# Reading the interface between a minibinder and TagO

How does a small helical protein grip a site made mostly of loops? On TagO, a Pseudomonas protein associated with the type VI secretion system, the site mixes prolines, exposed backbone and acidic side chains. A binder has to cover the nonpolar parts while compensating the polar ones for the water it displaces.

Target: MPIVDLVQRNEARRSPDDQRFLLSSFPHPNNVEPPRLVISAPALGALPPRPYLAISCESSISRLQLVLDEPARPNRIRIQLFRDERPVSAAYQWQVLDDAGLVVDAGRGLQAISLLRNMGGGQRLRVESDYPSLHGLVFDAEGLGELIERERQACRW

Starting binder, 65 residues: SAAEEQYAGKLRRALARIERGSSPAERRTNRRILPYMREFIEEHGVSPALRRLFEEVERAYRASQ

Modelled complex:
């Protein structure tokens, strides 16, 4: 169940006129665990295939990831998120997790959660990065706080 | 146009990845780009230069299989 495929399925449901974060729930394959939640939005102004910012819950594990449209070359990329031009956190190295170089992950558990606690309540999220194709990406974060609250409840944090 | 510039950039980068030898995972990524570009060309039309670049990427992708 790669996050890239879940984001593609979530984004296939997107209305072309609405670039805000979109939440979908996907049945877990084992029928025992709760549904997997995915929240995603495209980078503003980018044409498909394009980068997405994704928040997910699976098996009580929250993830915050940039899902890329082109392979990243380094194994680690320095990222800082800004909510309405205020830092969500200090900048740090996010890890490129998948063999294709398409998933840039903020960290496990508490690290992802600490960012998520500070990402709602604003209008815009902006990325600063040492990786040029990620530097300056902007996401429409209107209503994101309500979706993060739903993910928090589902992922119990 | 701004849209054609974005797609030209994506196509040039895809061509460079193919020419330097793509891993199996990178080849899958390159394949994903092709249907979006094909759809864009069919819906909006594009300059002859962009169409030729797309066709060059398609040929390079097939040859790399």
């Amino acid at each position: 169940m790669p996050i890239v495929d879940l984001v593609q399925r979530n984004e296939a449901r997107r209305s072309p006129d609405d670039q805000r974060f979109l939440l979908s729930s996907f049945p877990h394959p084992n029928n025992v665990e709760p549904p997997r939640l995915v929240i995603s939005a495209p980078a503003l102004g980018a044409l498909p295939p394009r980068p997405y910012l994704a928040i997910s819950c699976e098996s009580s594990i929250s993830r915050l990831q940039l899902v890329l449209d082109e392979p990243a070359r380094p194994n680690r990329i320095r990222i800082q998120l800004f909510r309405d031009e205020r830092p969500v956190s200090a900048a740090y190295q996010w890890q490129v997790l998948d063999d294709a170089g398409l998933v840039v992950d903020a960290g496990r558990g508490l690290q992802a959660i600490s960012l998520l606690r500070n990402m709602g309540g604003g209008q815009r999220l902006r990325v600063e990065s040492d990786y040029p194709s990620l530097h300056g990406l902007v996401f429409d974060a209107e209503g994101l706080g309500e979706l993060i609250e739903r993910e928090r409840q589902a992922c119990r944090w | 146009s701004a849209a054609e510039e974005q797609y030209a950039g994506k196509l040039r980068r895809a061509l460079a990845r193919i020419e330097r030898g793509s891993s199996p995972a990178e080849r899958r990524t390159n394949r994903r780009i092709l249907p979006y570009m094909r759809e864009f060309i069919e819906e909006h039309g594009v300059s002859p230069a962009l169409r030729r670049l797309f066709e060059e990427v398609e040929r390079a992708y097939r040859a790399s299989q």

All structures and outcomes here are computed, with each effect judged by comparing modelled interfaces, and none is measured. Each trial mutates the reference, the best binder so far, which at first is the starting design.

## Trial 1: Ala2Glu, Glu5Ala, Arg27Ser

Q: None of these binder residues, in helices 1 and 2, keeps steady contact with the target. Can changing them matter?

A: The trio is predicted to strengthen binding and becomes the reference. The new residues make no steady contact either, and binder Tyr7 stops packing against target Pro48. The contacts do not explain the gain.

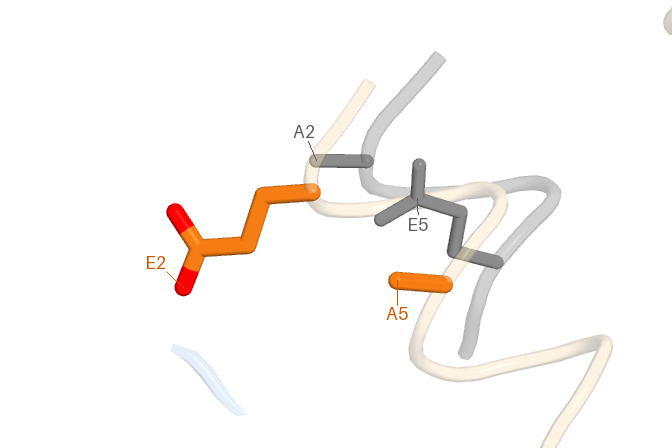
Ala2Glu and Glu5Ala, with old side chains gray and new ones orange; target residues, blue in the close-ups, are too distant to be drawn here. Here and below, any dashes link polar atoms that lie close in one sampled model; only those that persist from model to model count as bonds in the text.

## Trial 2: Arg17Lys, Arg32Tyr, Tyr36His

Q: Binder Arg17 forms a salt bridge with target Glu70, Arg32 grazes target Gln8, Pro49, Leu68 and Asp69, and Tyr36 rests on target Pro48 and Pro49. What do these replacements do?

A: They are predicted to weaken binding greatly. The variant has no reliable placement on the target. Lysine keeps the charge and histidine keeps a ring, so shape may matter too, but no mutation can be singled out.

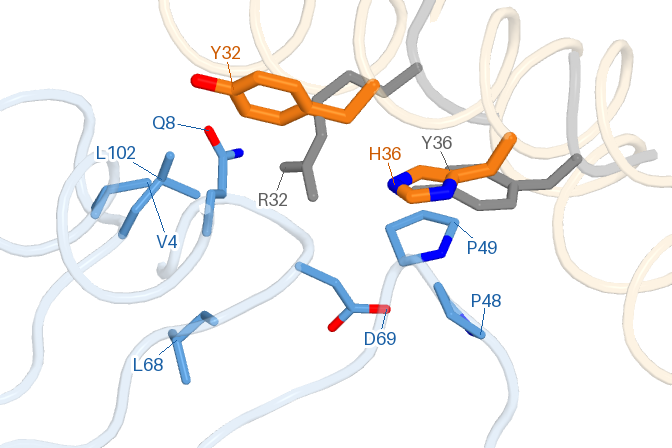
Arg32Tyr and Tyr36His near target Gln8, Pro48, Pro49 and Asp69.

## Trial 3: Tyr7Val

Q: Binder Tyr7 packs against target Leu47 and hydrogen-bonds to the backbone of target Pro48. How does valine compare?

A: This variant is expected to be a much weaker binder, and its position on the target is uncertain. Valine is short and has no hydroxyl, so lost reach, the lost hydrogen bond or both could be responsible.

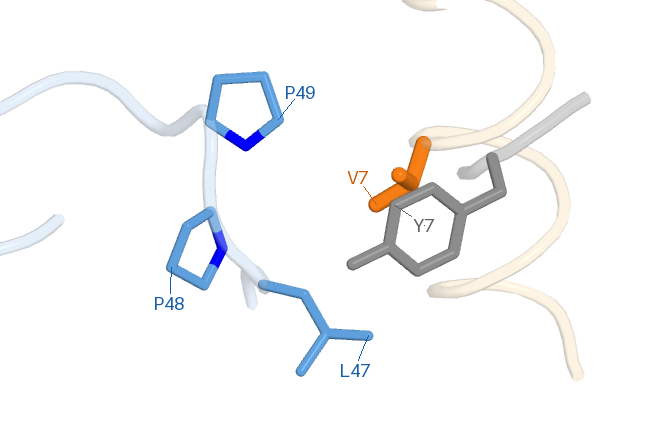
Tyr7Val beside target Leu47, Pro48 and Pro49.

## Trial 4: Tyr7Phe, Lys10Val, Arg32Gln

Q: Next to Tyr7, binder Lys10 hydrogen-bonds to the backbone of target Leu47 and Pro49 and pairs with target Asp69. Binder Arg32 touches the site only lightly. What follows from changing all three?

A: Predicted binding is far weaker, with no dependable bound arrangement. Neither phenylalanine nor valine has a side chain that can donate a hydrogen bond to the target loop, which is a plausible cause, although Arg32Gln may contribute.

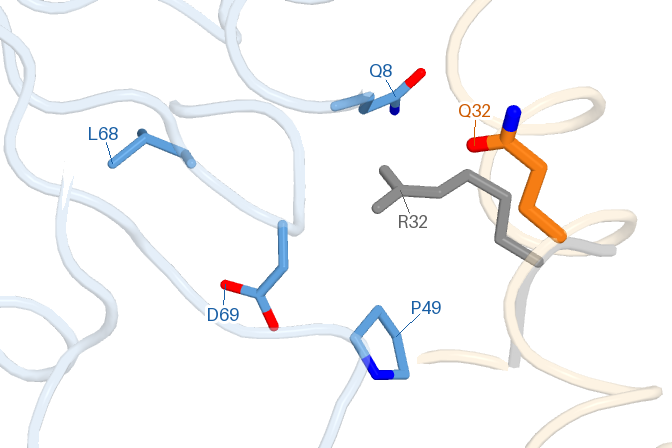
Arg32Gln, laid onto the earlier design's pose, near target Gln8, Pro49, Leu68 and Asp69.

## Trial 5: Tyr36Leu

Q: Binder Tyr36, in helix 2, lies against target Pro48 and Pro49. What happens with leucine there?

A: The mutation is predicted to weaken binding sharply. Leu36 still packs against both prolines, so the list of partners does not explain the loss. Aromatic rings stack well on proline, and a branched side chain may make a poorer version of the same contact.

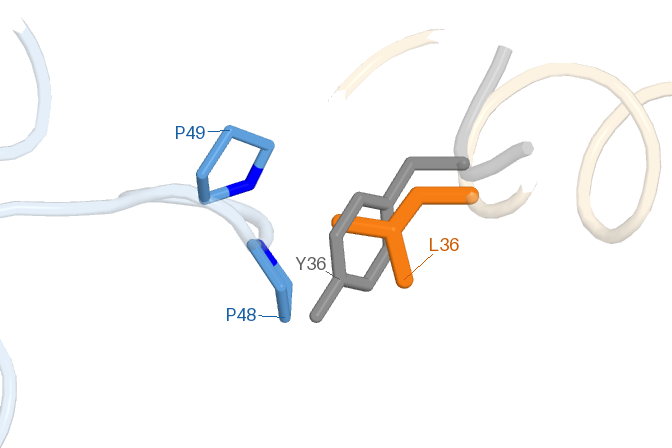
Tyr36Leu against target Pro48 and Pro49.

## Trial 6: Glu39Arg

Q: Binder Glu39, further along helix 2, has no steady partner on the target. What does reversing its charge do?

A: The result is expected to be a stronger binder and becomes the reference. Arg39 has no steady partner either, but binder Arg17 now packs against target Glu70, and binder Arg32 against target Gln8. Extra positive charge may suit this acidic site from a distance.

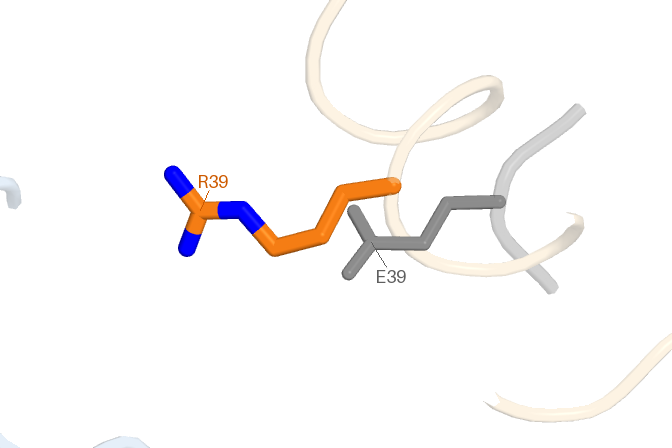
Glu39Arg, with no target residue near enough to be drawn.

## Trial 7: Tyr7Phe, Lys10Gln, Tyr36Phe

Q: Binder Tyr7 and Lys10 hydrogen-bond to the target's loop backbone, Lys10 also pairs with target Asp69, and Tyr36 covers the loop's prolines. How do these chemically similar substitutes fare?

A: Together they are predicted to weaken binding severely, and the model cannot place the binder with confidence. The rings remain, but the hydroxyls and the lysine's charge are gone, suggesting that some of these polar groups matter.

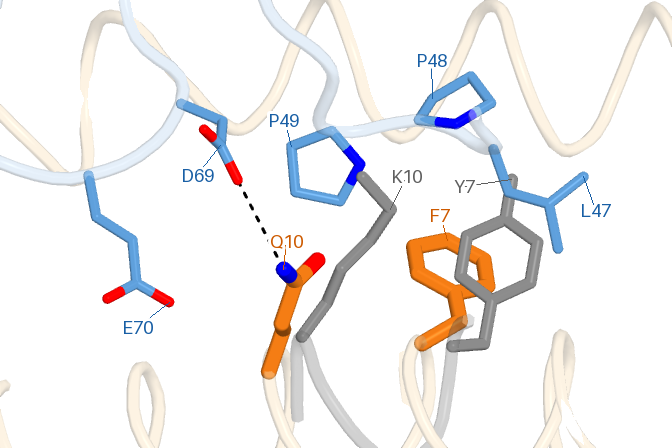
Lys10Gln and Tyr7Phe near target Leu47, Pro48, Pro49 and Asp69.

## Trial 8: Ala3Lys, Arg17His, Thr29Ser

Q: Binder Ala3 brushes target Leu47. Binder Arg17 pairs with target Glu70 and, like Thr29, packs on target Pro71. Where does this combination lead?

A: It is expected to give a much weaker binder. Lys3 and Lys10 now pack on target Leu47, and Ser29 touches target Pro71 and Leu102. His17, however, only skims target Glu70, Pro71 and Arg73. The missing salt bridge may outweigh the added packing, though it is not tested alone.

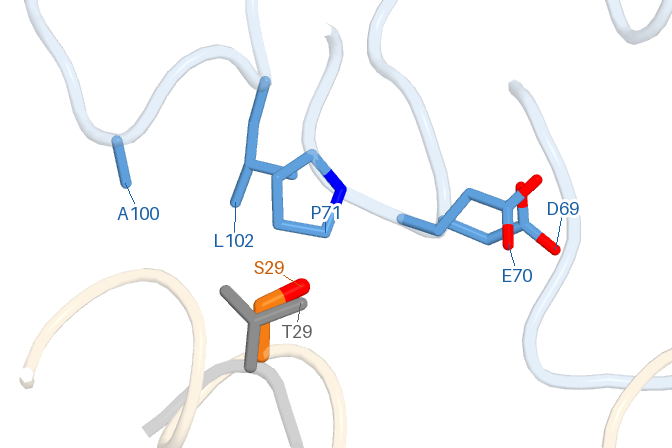
Thr29Ser near target Glu70, Pro71, Ala100 and Leu102.

## Trial 9: Arg20Met, Arg32Glu, Tyr36Gly

Q: Binder Arg20 sits near the like charge of target Arg73, Arg32 packs on target Gln8, and Tyr36 covers target Pro48 and Pro49. What is the net effect of replacing them?

A: Binding is predicted to weaken greatly, and no trustworthy pose emerges. Methionine should remove a repulsion, but glutamate may create another with target Asp69. Glycine also strips away the ring and tends to loosen a helix.

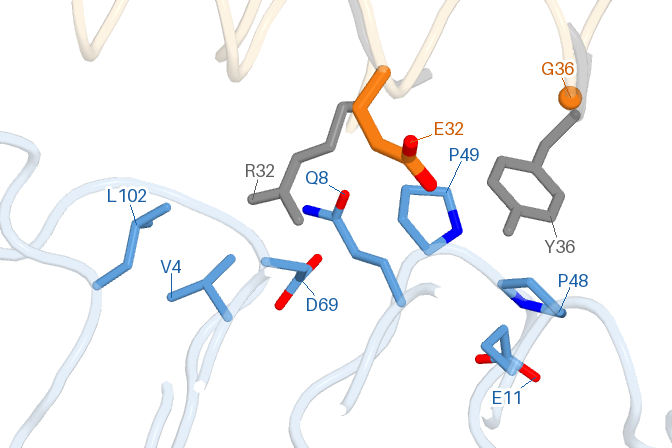
Arg32Glu and Tyr36Gly, laid onto the earlier design's pose, near target Gln8, Pro48, Pro49 and Asp69.

## Trial 10: Ala49Glu

Q: Binder Ala49, in helix 3, makes no steady contact with the target. Does an acid here change anything?

A: Predicted binding is about the same, and the reference stays. Glu49 also lacks a steady partner, so its charge probably lies too far from the site to count.

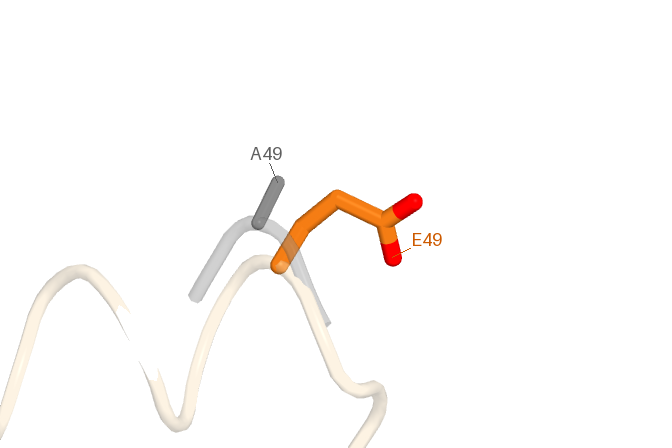
Ala49Glu, with no target residue within drawing range.

## Trial 11: Arg17Ala, Glu26Asp, Ile33Tyr

Q: Binder Arg17 bridges to target Glu70, Glu26 leans on target Pro71, and Ile33 packs on target Pro49. What comes of shortening the first two and enlarging the third?

A: A much weaker binder is expected, with no settled position on the target. Alanine cannot form the salt bridge, and tyrosine may crowd the proline, but these effects cannot be separated.

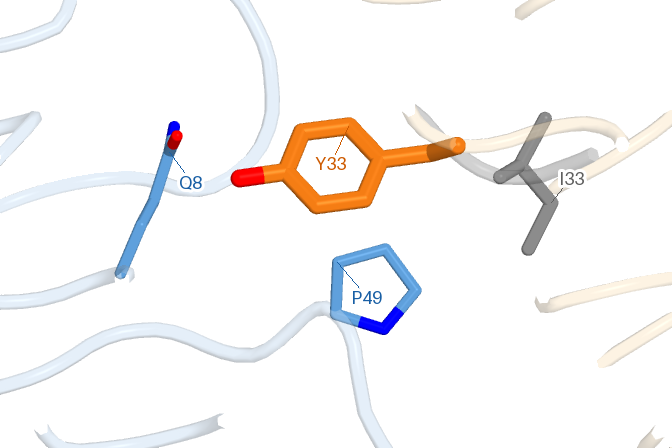
Ile33Tyr, laid onto the earlier design's pose, beside target Gln8 and Pro49.

## Trial 12: Arg13Tyr, Arg17Pro, Arg32Gln

Q: Binder Arg13 and Arg17, a helical turn apart, both pair with target Glu70, while Arg32 rests on target Gln8. How does the design respond to these substitutions?

A: They are predicted to weaken binding drastically, leaving its geometry in doubt. Glu70 loses these charged partners, and proline, lacking a backbone NH, may also distort helix 1.

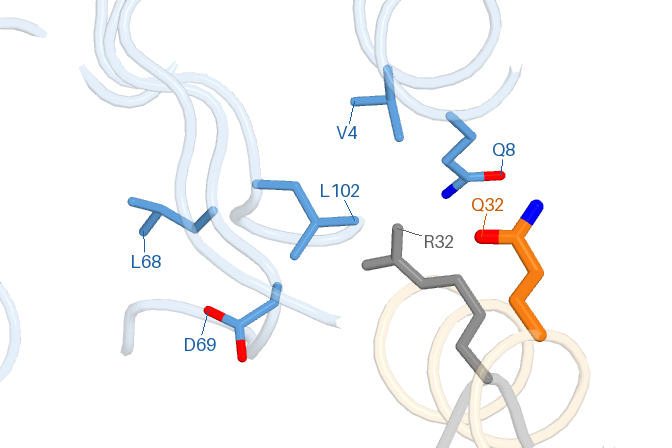
Arg32Gln, laid onto the earlier design's pose, near target Val4, Gln8, Leu68 and Asp69.

## Trial 13: Ser22Ala, Pro35Val, Ala60Leu

Q: Binder Ser22 is in a loop, Pro35 in helix 2 and Ala60 in helix 3, all without steady target contacts. What do more hydrophobic residues do here?

A: The set is predicted to strengthen binding and becomes the reference. The new residues form no steady contacts, but binder Lys10 gains packing on target Pro49, Thr29 on target Glu70 and Tyr36 on target Glu11, while Arg17 leaves target Pro71. Removing the proline might regularize helix 2, though any of the mutations could be responsible.

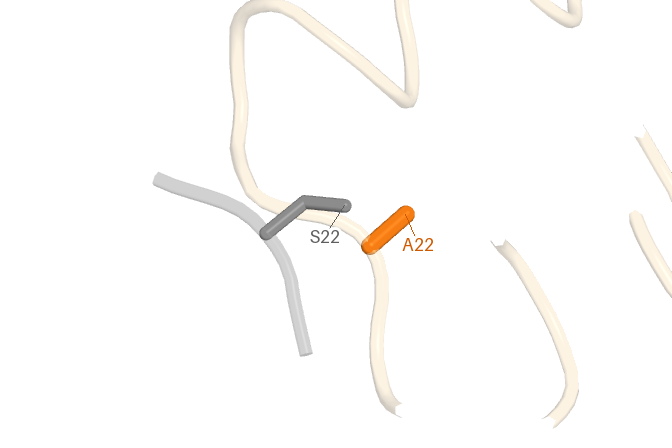
Ser22Ala, with no target residue close enough to appear.

## Trial 14: Gln6Val, Lys10Phe, Tyr36Ile

Q: Binder Gln6 hydrogen-bonds to the backbone of target Gly45 and Leu47, and Lys10 engages that same loop and target Asp69. Binder Tyr36 packs on target Glu11, Pro48 and Pro49. How do nonpolar replacements perform?

A: The variant is expected to be a far weaker binder, and the model finds no convincing fit. These side chains could bury the target's backbone without satisfying its polar groups, and the ring at position 36 is gone as well.

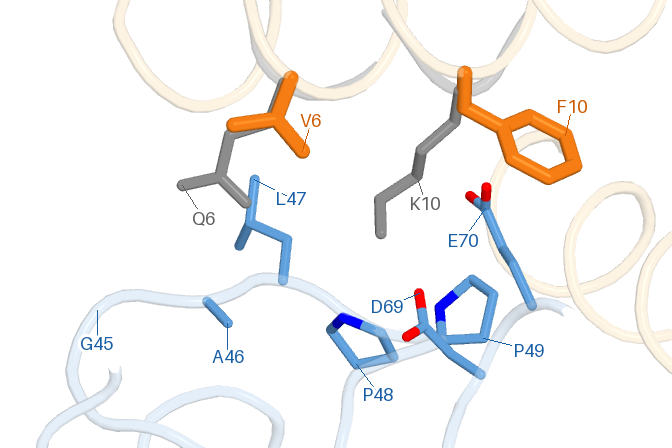
Lys10Phe and Gln6Val, laid onto the earlier design's pose, along target Gly45 to Pro49 and near Asp69.

## Trial 15: Arg17Tyr, Ile33Met, Tyr36Met

Q: Binder Arg17 pairs with target Glu70, while Ile33 and Tyr36 both press on target Pro49. What happens with a tyrosine and two methionines?

A: Predicted binding falls steeply, and the binder's placement becomes unreliable. The salt bridge from position 17 is no longer possible, and flexible methionines may cover the prolines less snugly.

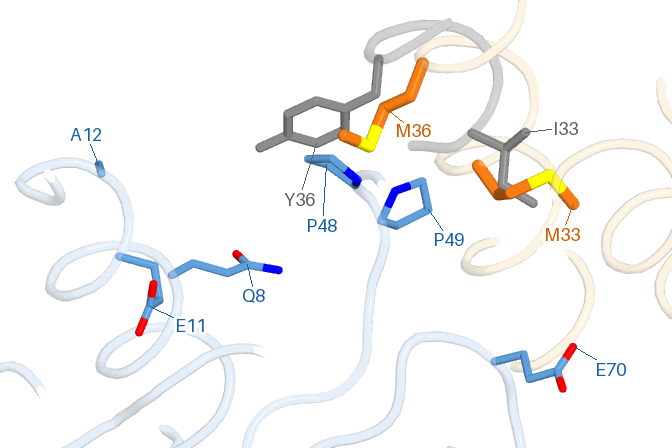
Tyr36Met and Ile33Met near target Gln8, Glu11, Pro48 and Pro49.

## Trial 16: Arg13Tyr

Q: Binder Arg13 packs against target Glu70 and forms a salt bridge with it. What does tyrosine do as the only mutation?

A: It is predicted to weaken binding greatly. Tyr13 finds no steady partner. Binder Lys10 also loses its bridge to target Asp69 and Thr29 its packing on target Pro71, although Arg32 gains contact with target Pro49. Arg13 therefore seems to help seat its neighbours on the acidic loop.

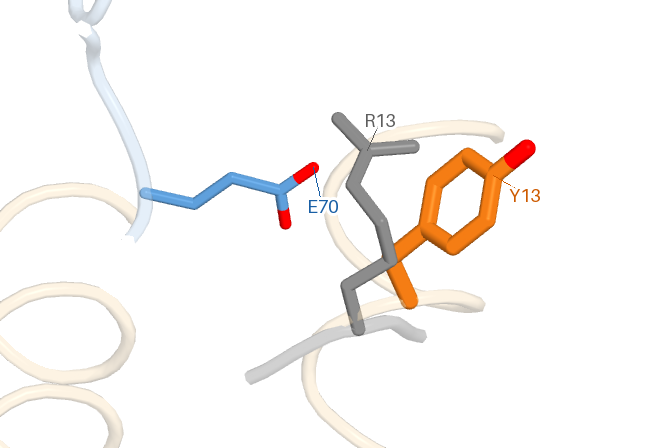
Arg13Tyr beside target Glu70.

## Trial 17: Tyr7Phe

Q: Binder Tyr7 lies on target Leu47 and hydrogen-bonds to the backbone of target Pro48. What if only its hydroxyl is removed?

A: A much weaker binder is expected. Phe7 still packs on Leu47, but the hydrogen bond is gone and the binder shifts. Its Arg17, Arg32 and Tyr36 lose packing on target Glu70, Gln8 and Glu11, respectively. The hydroxyl appears to hold the interface in register, which also fits the valine result.

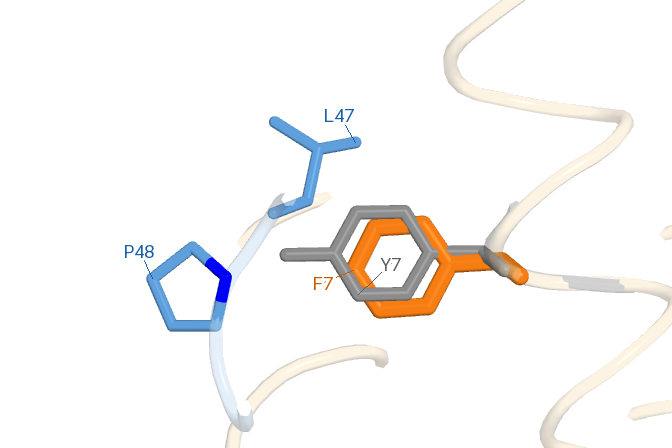
Tyr7Phe beside target Leu47 and Pro48.

## What TagO wants from a binder

The best design comes from trial 13 and carries Ala2Glu, Glu5Ala, Ser22Ala, Arg27Ser, Pro35Val, Glu39Arg and Ala60Leu. It is expected to be a much stronger binder than the start, and its interface is modelled with confidence.

Final binder: SEAEAQYAGKLRRALARIERGASPAESRTNRRILVYMRRFIEEHGVSPALRRLFEEVERLYRASQ

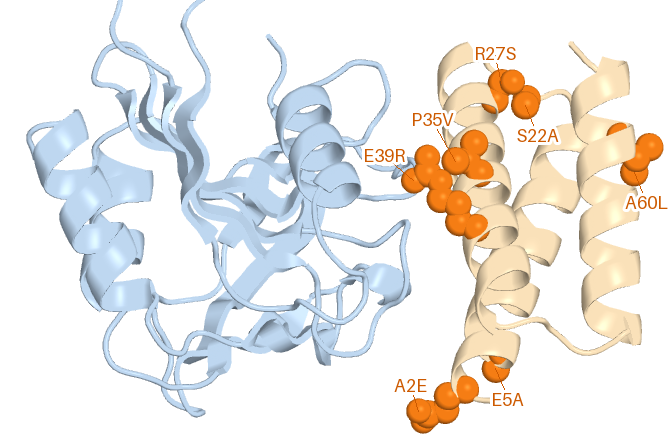
The whole final complex, with the target pale blue, the binder pale orange and side chains that differ from the start as orange spheres.

The predictions favor hydrogen-bond donors facing the target's Gly45 to Pro49 loop, supplied by binder Gln6, Tyr7 and Lys10. They also favor long, positive side chains facing the target's acids, with Lys10 at Asp69 and both Arg13 and Arg17 at Glu70.

Helix 2 supplies packing: binder Ala25 on target Ala100, Thr29 on Glu70 and Pro71, Arg32 on Gln8, Ile33 on Pro49, and the aromatic Tyr36 on Glu11, Pro48 and Pro49. Single mutations support Tyr7, Arg13 and Tyr36 directly, while the case for the others rests on modelled contacts or combined changes.

Every predicted gain comes from positions without steady target contact. The predictions thus favor tuning those positions, and avoiding mutations that remove the hydroxyl at position 7, neutralize the partners of the target's acids or trade the ring at position 36 for an aliphatic side chain.